# Reading an antibody interface with a TonB-dependent receptor, swap by swap

The starting design is an antibody Fv that rests its three heavy-chain CDR loops against strands and loops of a TonB-dependent receptor sequence from Cytophagales. Every structure and verdict here comes from computed predictions of the interface; no affinity has been measured.

Target sequence: MKKQFLFTLFFAFFFAAMSQIQAQSRTVSGTVKDYEGKALQGITVQIKGTTMGAGTNANGGFKMKAGIGVLLVFSKKGFITEEVAIGNKTQIDVTMYPDTRKGKRKRKKAMKKKK

Starting design: VH: QVQLQESGPGLVKPSETLSLTCTVSGGSVSDIFYGWGWIRQPPGKGLEWIGSIYKLGGIYYNPSLKSRVTISVDTSKNQFSLKMNSMTAADTAVYYCARQEVYIDDENPNFLHYYFDYWGQGTLVTVSS VL: QSALTQPPSVSGAPGQRVAISCTGSSANIGEGGVIHWYQQLPRTAPKLLIYGKDKRASGVPDRFSGSQSGTSASLVITGLQPEDEADYFCQSFDPSLSAFVFGTGTKVTVL

The two are predicted to dock like this:
């Protein structure tokens, strides 16, 4: 009984601490464009495992609080979902690809050219 | 067109557990673009959010009810469910399931704003001895 | 208590204009909050009416309009019709409560 109580209390404290770290994180921002360079409005940018996030405006820009080590999920109907791990950089620029045969092919080619 | 249908008992005794299921057709409970929520309405009164489940975001409960509520998903049946323990007469209400969609405010896109775009027809649950 | 306050009732004659207020605080409507509206006809489920402050859901007539400023939102019905007699609820997310909140509800009566 005491071991289960201590384990449960430690686990609850750990979750609360991690949630507060994410809530008090720095501001990240960036732009989302398609593979032709067109700004993408209405993209959902969400911290994975939470309901916290932001959308992209008419210029494809977004701004939100996120800490180092979280995954940002970029999604919109008709586009391939992109996940970006947050490191030290606070400016995050993302290219998204239509969820079509052509878009998938363009995305695969772009991933090979990275570097 | 997505459709939602609640099912479960209409009568529950005090202290018992309520179990309700929402069957979704015309869409998938696993779709990353939507949330799936439970809302209740005591007779002649307003609406109270109970909780919601999101594929990417997880499960969230109204803090006023959190200690008694569990929401789960059965992807094979395309259903999501509500379990509420320790029912009392104050829990007598019409229970609705609903889909949630996100609104993005282009001028101030700092938050995801969910709204309830499709509702089931509701099921009355009476708690009586 | 609900974090979003609405008048209990409003009334108007057919063809008139009625307005329903939804009053919150800086914590829910203030900086960045968004109000949605639902219509509940007698003995039916709520139905989405207005989302994202001012956008009509599919099939909603032009006589319904929404607006939001400061800590308040408003639903306006022009050209009031008998079928508009219903309960109306606003809704937002309240970060201080960590909950989706619905307004106290307004019964519209057509005279």
């Amino acid at each position: 009984m005491k071991k289960q109580f201590l384990f449960t209390l430690f686990f609850a404290f750990f979750f609360a601490a991690m949630s507060q770290i994410q809530a008090q994180s720095r501001t990240v921002s960036g732009t989302v464009k398609d593979y032709e360079g067109k700004a993408l409005q209405g993209i959902t940018v969400q911290i994975k495992g939470t309901t916290m996030g932001a959308g992209t405006n008419a210029n494809g820009g977004f701004k939100m609080k996120a800490g180092i080590g979280v995954l940002l999920v970029f999604s919109k109907k008709g586009f391939i979902t992109e996940e970006v791990a947050i490191g030290n950089k606070t400016q995050i620029d993302v290219t998204m690809y239509p969820d079509t045969r052509k878009g998938k092919r363009k995305r695969k080619k772009a991933m090979k050219k990275k570097k | 067109q997505v459709q939602l249908q609640e099912s479960g008992p209409g009568l529950v005794k005090p202290s018992e557990t309520l179990s309700l299921t929402c069957t979704v057709s015309g869409g998938s409970v696993s779709d990353i673009f939507y949330g799936w929520g439970w809302i209740r309405q005591p007779p002649g009164k307003g609406l109270e959010w109970i909780g919601s489940i999101y594929k990417l975001g997880g499960i969230y409960y109204n803090p006023s009810l959190k200690s008694r509520v569990t929401i789960s998903v059965d992807t094979s049946k395309n259903q999501f469910s509500l379990k509420m323990n320790s029912m009392t007469a104050a829990d007598t209400a019409v229970y609705y399931c609903a889909r949630q969609e996100v609104y993005i405010d282009d001028e101030n896109p700092n938050f995801l704003h969910y709204y309830f775009d499709y509702w089931g027809q509701g099921t009355l649950v009476t708690v009586s001895s | 208590q609900s974090a979003l306050t609405q008048p209990p009732s409003v009334s108007g004659a057919p063809g008139q204009r009625v307005a329903i207020s939804c009053t919150g605080s800086s914590a829910n409507i203030g900086e960045g909050g968004v109000i949605h509206w639902y219509q509940q006809l007698p003995r039916t489920a709520p139905k989405l009416l207005i989302y994202g402050k001012d956008k009509r859901a599919s099939g909603v007539p032009d006589r319904f309009s929404g607006s939001q400023s400061g800590t308040s939102a408003s639903l306006v019905i022009t050209g009031l019709q008998p079928e508009d007699e219903a309960d109306y609820f606003c809704q937002s997310f309240d970060p201080s409560l960590s909950a989706f909140v619905f307004g106290t509800g307004t019964k519209v009566t057509v005279l």

Binder residues carry H: or L: for the heavy or light chain, and residues without a prefix belong to the target. Numbering is sequential along each chain.

In CDR-H1, H:Phe33 lies against Ser75, Lys76 and Lys77, while H:Tyr34 leans on Lys77 and hydrogen-bonds to it. In CDR-H2, H:Tyr54 and H:Tyr60 meet Thr51, and H:Leu56 touches Val73 and shares a backbone hydrogen bond with Gly49.

In CDR-H3, H:Glu101 forms a salt bridge with Lys77, and H:Asp106 hydrogen-bonds to Gln41. H:Ile104 covers Gly42 and Gly55, H:Pro109 sits on Gly55 with a backbone hydrogen bond, and H:Leu112 spans Thr44, Gln46, Gly53 and Ala54.

Each step alters the template, meaning the best design so far, and is judged against it.

## Step 1: H:Phe33Ile, H:Tyr60Phe and H:Pro109Val

Would this variant outcompete the template for the target? No, it is predicted to lose badly, and it finds no reliable placement. The swaps remove the aromatic ring beside Lys77, a hydroxyl near Thr51 and the rigid proline on Gly55. Any of these could matter, so the blame cannot be assigned.

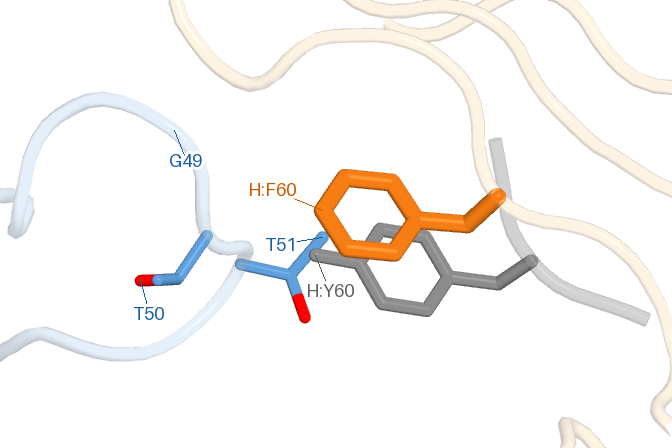
H:Tyr60Phe near Gly49, Thr50 and Thr51, with the old side chain gray, the new one orange and target residues blue. Each close-up shows one of several predicted models, with close polar atoms joined by dashes; some don't hold up in repeat predictions, and the text doesn't count them.

## Step 2: H:Gly57Leu

Should H:Gly57Leu be considered a downgrade? Yes, a large predicted one. This CDR-H2 glycine only grazes Gln46, Gly49, Thr50 and Thr51, yet with leucine the model cannot settle on a complex. There may be no room for a side chain, or the loop may need a backbone bend that glycine allows.

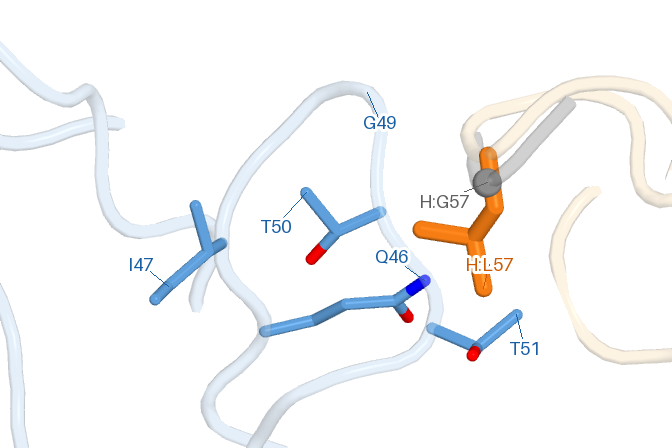
H:Gly57Leu, laid onto the template's pose, near Gln46, Gly49, Thr50 and Thr51.

## Step 3: H:Leu56Gly

Is H:Leu56Gly an upgrade? No, it is a steep downgrade in the model. Glycine gives up both the Val73 contact and the backbone bond to Gly49, merely skimming Lys48 and Gly49. The binder shifts: H:Tyr114 gains a hydrogen bond to Gln46, but H:Pro109 no longer rests on Gly55. Leucine's nonpolar side chain seems to help hold the arrangement together.

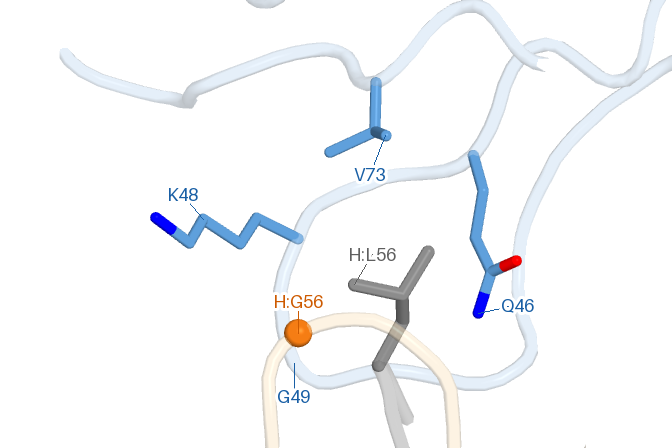
H:Leu56Gly with Gln46, Lys48, Gly49 and Val73.

## Step 4: H:Leu56Asn

Does H:Leu56Asn improve recognition of the target? No, predicted recognition worsens sharply. Asparagine keeps the backbone bond to Gly49 and adds a hydrogen bond to Gln46, while H:Tyr60 gains contact with Thr50 and a bond to the Thr51 backbone. But the Val73 contact goes, the binder shifts, and H:Pro109 again loses its seat on Gly55. Extra hydrogen bonds apparently cannot replace leucine's nonpolar fit.

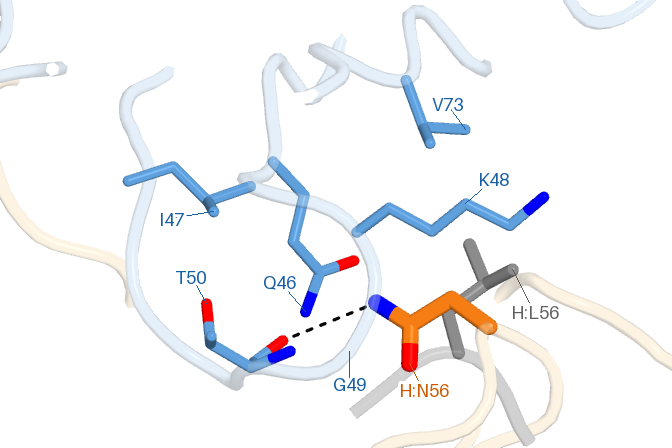
H:Leu56Asn with Gln46, Gly49, Thr50 and Val73.

## Step 5: H:Leu112Phe

Should we expect H:Leu112Phe to boost binding? No, expect a decline. Phenylalanine covers the same four target residues as leucine, and H:Tyr60 gains a bond to the Thr51 backbone. However, H:Ile104 leaves Gly42 and H:Asp106 loses its bond to Gln41. The larger ring may nudge the rest of CDR-H3 out of position.

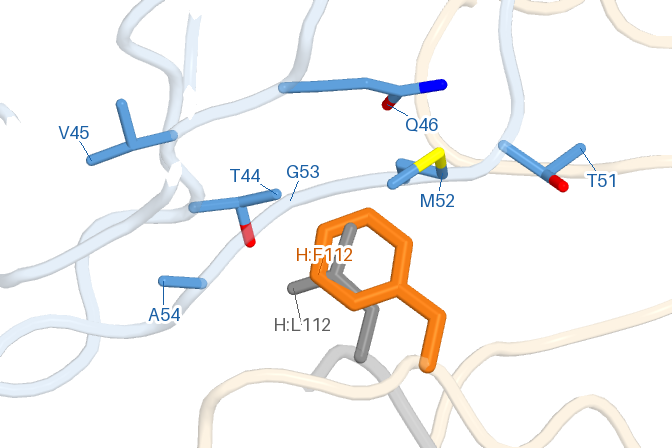
H:Leu112Phe against Thr44, Gln46, Gly53 and Ala54.

## Step 6: H:Glu101Ser, H:Asn110Met and H:Leu112Asn

Would these swaps make a stronger or weaker binder? Much weaker, by prediction, with no dependable docking. Serine cannot form the salt bridge to Lys77, and asparagine puts a polar group where leucine covered the strands. Methionine replaces an asparagine that lightly brushed Gly53, Ala54 and Lys63. Their separate costs are unknown.

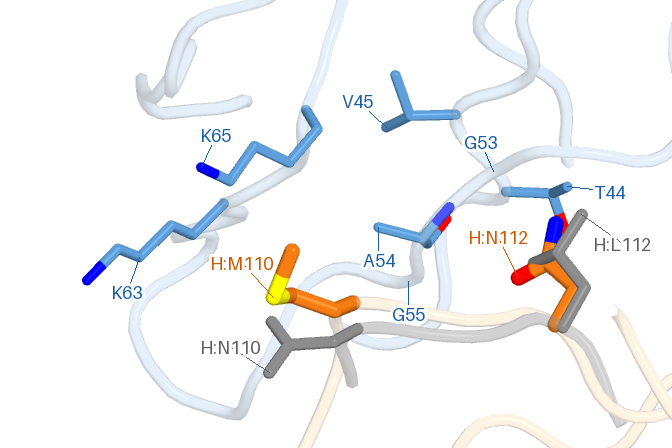
H:Leu112Asn and H:Asn110Met near Thr44, Gly53, Ala54 and Lys63.

## Step 7: H:Tyr114Ser

Would the H:Tyr114Ser variant outcompete the template? No, it would plausibly lose by a wide margin. This CDR-H3 tyrosine makes only a glancing contact with Gln46, too little to explain why the serine variant has no convincing bound structure. The ring may instead support the loop from within the antibody.

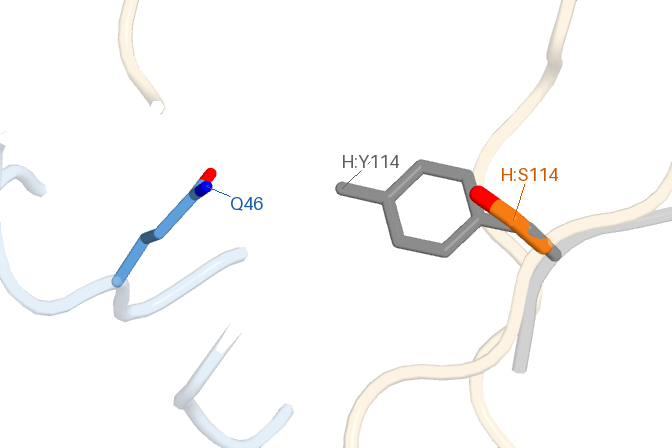
H:Tyr114Ser near Gln46.

## Step 8: H:Leu112Val

Does H:Leu112Val count as a downgrade? Yes, a severe one in the prediction, which no longer places the binder with any certainty. Valine is still nonpolar, but it is shorter and branches next to the backbone, so it may fail to reach across Thr44, Gln46, Gly53 and Ala54. Together with phenylalanine, it suggests a narrow preference for leucine's size and shape.

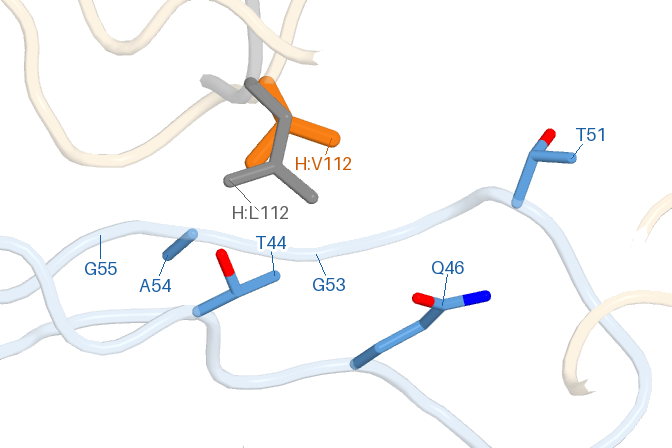
H:Leu112Val with Thr44, Gln46, Gly53 and Ala54.

## Step 9: H:Gly57Phe

Is H:Gly57Phe an upgrade? No, it is a major predicted downgrade. Glycine's light touch on Gln46 and the Gly49 to Thr51 loop gives way to a complex the model cannot pin down. An aromatic ring fails here as leucine does, consistent with a tight space or a backbone that needs glycine.

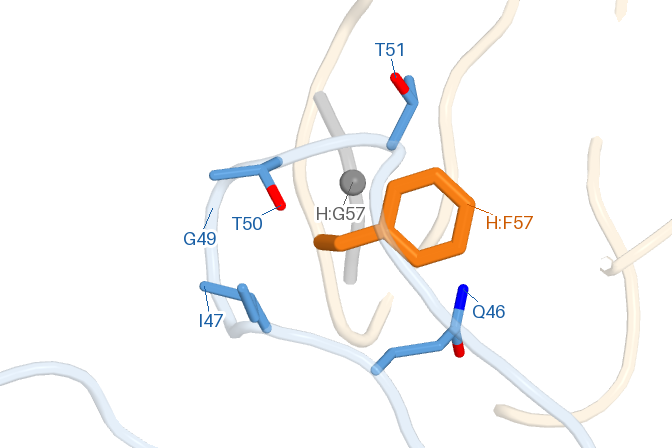
H:Gly57Phe near Gln46, Gly49, Thr50 and Thr51.

## Step 10: H:Leu56Phe, H:Ile104Ser and H:Asp106Glu

Do these swaps confer better recognition? No, modelled recognition is far poorer, and no trustworthy pose emerges. They put a bulkier group by Val73, strip the nonpolar cover from Gly42 and Gly55, and lengthen the acid that bonded to Gln41. Even a conservative swap can disturb geometry, but none is isolated here.

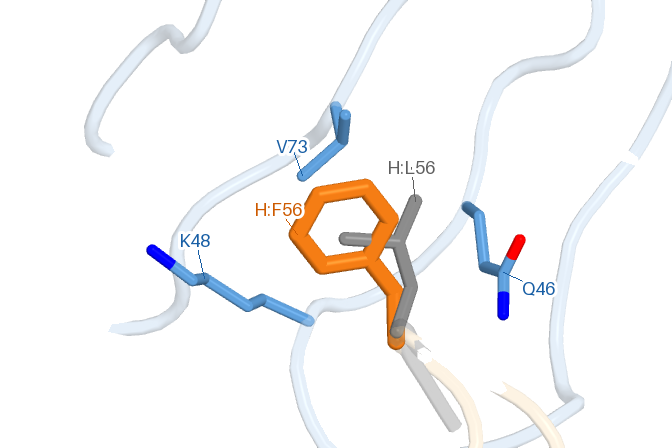
H:Leu56Phe, laid onto the template's pose, near Gln46, Lys48 and Val73.

## Step 11: H:Tyr34Lys, H:Ile104Val and H:Asn110Gly

Should we expect a boost from this trio? No, expect a steep decline, with the binding mode left unresolved. Lysine replaces Lys77's tyrosine partner with a like charge, which could repel it. Valine shortens the side chain over Gly42 and Gly55, and glycine may loosen CDR-H3 near Lys63. Any or all could contribute.

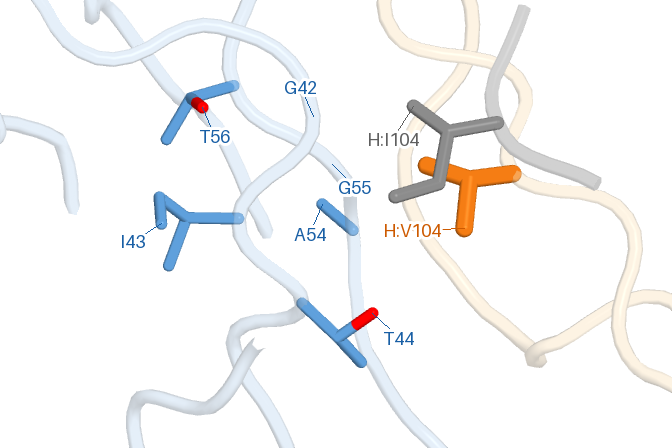
H:Ile104Val with Gly42, Thr44, Ala54 and Gly55.

## Step 12: H:Phe33His

Would H:Phe33His give a stronger or weaker binder? Stronger, by prediction, and it becomes the template. Histidine stays against Lys76 and Lys77 but leaves Ser75, and H:Leu112 loses touch with Gln46. These losses do not explain the gain. A smaller, more polar ring may simply suit this lysine-rich loop better.

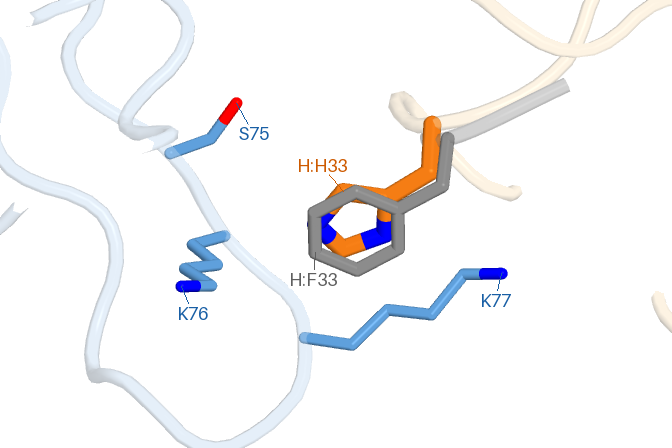
H:Phe33His beside Ser75, Lys76 and Lys77.

## Step 13: H:Tyr34Glu, H:Gly57Gln and H:Pro109Leu

Would this variant outcompete the new template? No, it is predicted to fall far behind, without a credible docked structure. Glutamate could in principle pair with Lys77, but it sacrifices the tyrosine ring, and leucine removes proline's constraint at Gly55. Glutamine fills H:57, where added side chains have already fared poorly. That makes it a suspect, though the swaps cannot be separated.

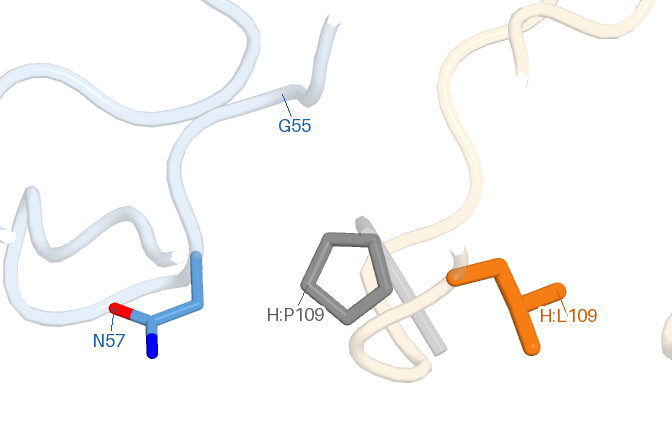
H:Pro109Leu, laid onto the template's pose, near Gly55 and Asn57.

## Step 14: L:Gly30Glu, L:Gly33Ser and L:Ala99Val

Should this variant be considered a downgrade? No, it is a predicted upgrade, and all three swaps join the template. None of these positions, two in CDR-L1 and one in CDR-L3, holds a lasting target contact before or after. Elsewhere, L:Ser98 gains a hydrogen bond to Thr51 and H:Leu112 regains Gln46, while H:Ile104 leaves Gly42. The benefit looks indirect, perhaps through loop shape, and no single swap can claim it.

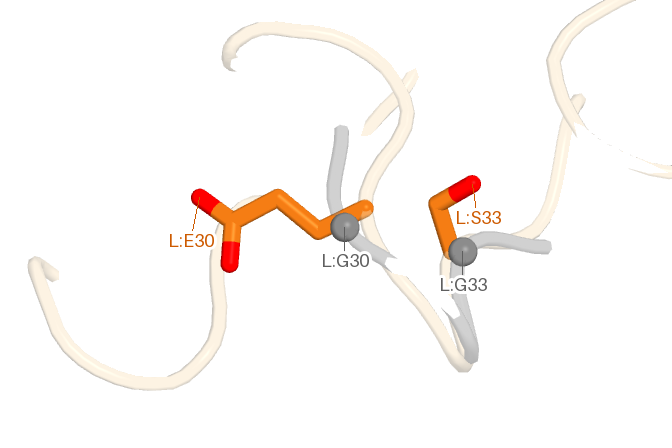
L:Gly30Glu and L:Gly33Ser, with no target residue close enough to draw.

## Step 15: H:Tyr114Gly

Is H:Tyr114Gly an upgrade? No, the model makes it a drastic downgrade and cannot seat the binder reliably. In this template the tyrosine just brushes Gln46 and Thr51. As with serine, removing the ring costs more than those contacts suggest, which again points to a structural role.

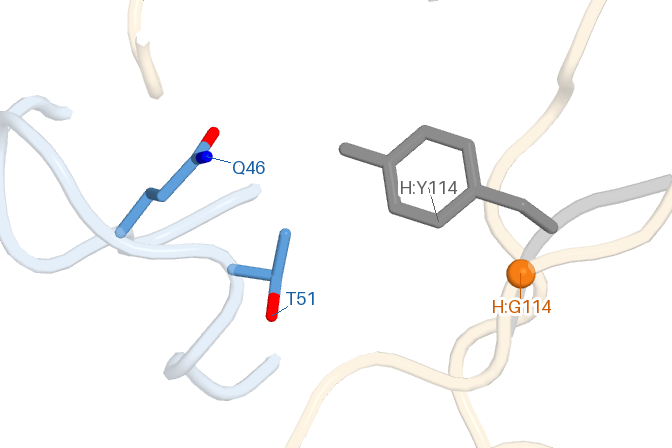
H:Tyr114Gly near Gln46 and Thr51.

## Step 16: L:Glu31Asp

Does L:Glu31Asp improve recognition? No, predicted recognition is essentially unchanged, and the template keeps its glutamate. Neither acid steadily engages the target from this CDR-L1 position, so shortening the side chain while keeping its charge plausibly matters little.

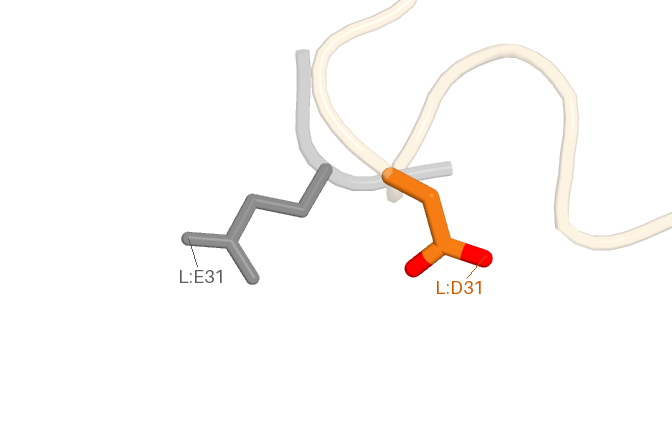
L:Glu31Asp, with the old binder laid onto the new pose and no target residue close enough to draw.

## Step 17: H:Gln100Ile

Should we expect H:Gln100Ile to boost binding? Yes, a boost is predicted, and the swap is kept. Neither residue has a steady target contact from this spot at the base of CDR-H3. Yet H:Tyr60 gains a bond to the Thr51 backbone, H:Tyr114 settles against Thr51 and H:Ile104 returns to Gly42, while H:Leu56 loses a contact with Gln46. Isoleucine may brace the loop and so position its neighbors better.

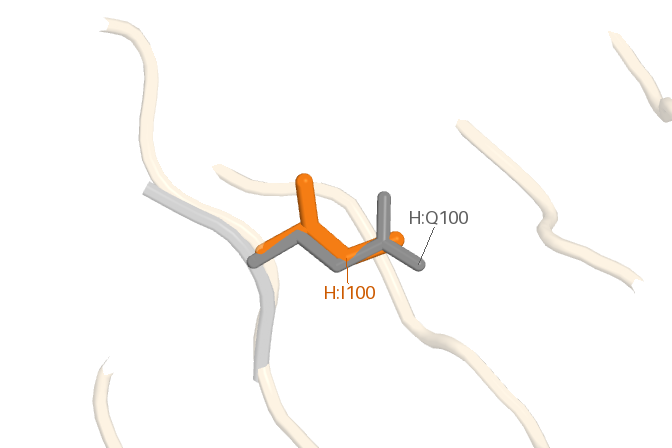
H:Gln100Ile, with no target residue close enough to draw.

## The resulting design

The best design carries H:Phe33His, H:Gln100Ile, L:Gly30Glu, L:Gly33Ser and L:Ala99Val. It is predicted to bind far better than the start, and its interface is modelled with confidence.

Final design: VH: QVQLQESGPGLVKPSETLSLTCTVSGGSVSDIHYGWGWIRQPPGKGLEWIGSIYKLGGIYYNPSLKSRVTISVDTSKNQFSLKMNSMTAADTAVYYCARIEVYIDDENPNFLHYYFDYWGQGTLVTVSS VL: QSALTQPPSVSGAPGQRVAISCTGSSANIEEGSVIHWYQQLPRTAPKLLIYGKDKRASGVPDRFSGSQSGTSASLVITGLQPEDEADYFCQSFDPSLSVFVFGTGTKVTVL

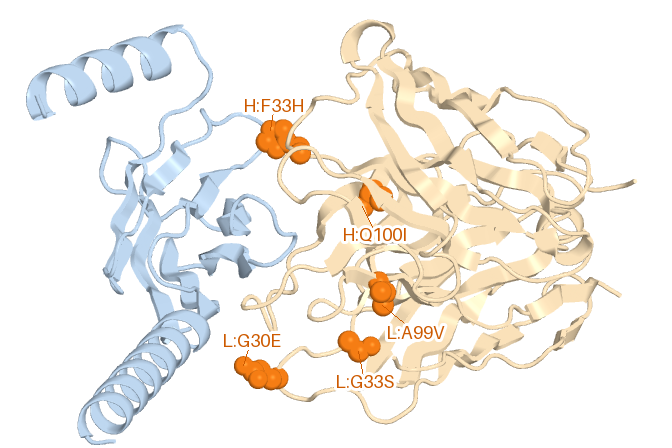
The whole final complex, with the target pale blue, the binder pale orange and side chains that differ from the start as orange spheres.

In this structure H:His33 touches Ser75 as well as both lysines, H:Ile32 meets Thr81, and H:Asn110 rests against Lys63. The starting bond from H:Asp106 to Gln41 is absent.

## What this target wants from a binder

Around Lys77, the predictions favor a histidine ring at H:33. The best design also keeps H:Tyr34 and the H:Glu101 salt bridge, though neither is tested alone.

Along the Gly49 to Thr51 loop, they favor leucine at H:56, reaching Val73, and glycine at H:57. Thr51 gathers the tyrosines at H:54, H:60 and H:114, plus a hydrogen bond from L:Ser98.

On the strands, the predictions favor leucine at H:112 over both a larger and a smaller nonpolar residue. H:Ile104 and H:Pro109 complete this surface at Gly42 and Gly55, although they too are changed only in combinations. Behind the interface, isoleucine at H:100 and the three light-chain swaps as a group appear to help indirectly.

The predictions argue against bulk at H:57, trimming H:Tyr114, resizing H:Leu112, and trading H:Leu56 for glycine or asparagine, even when new hydrogen bonds result.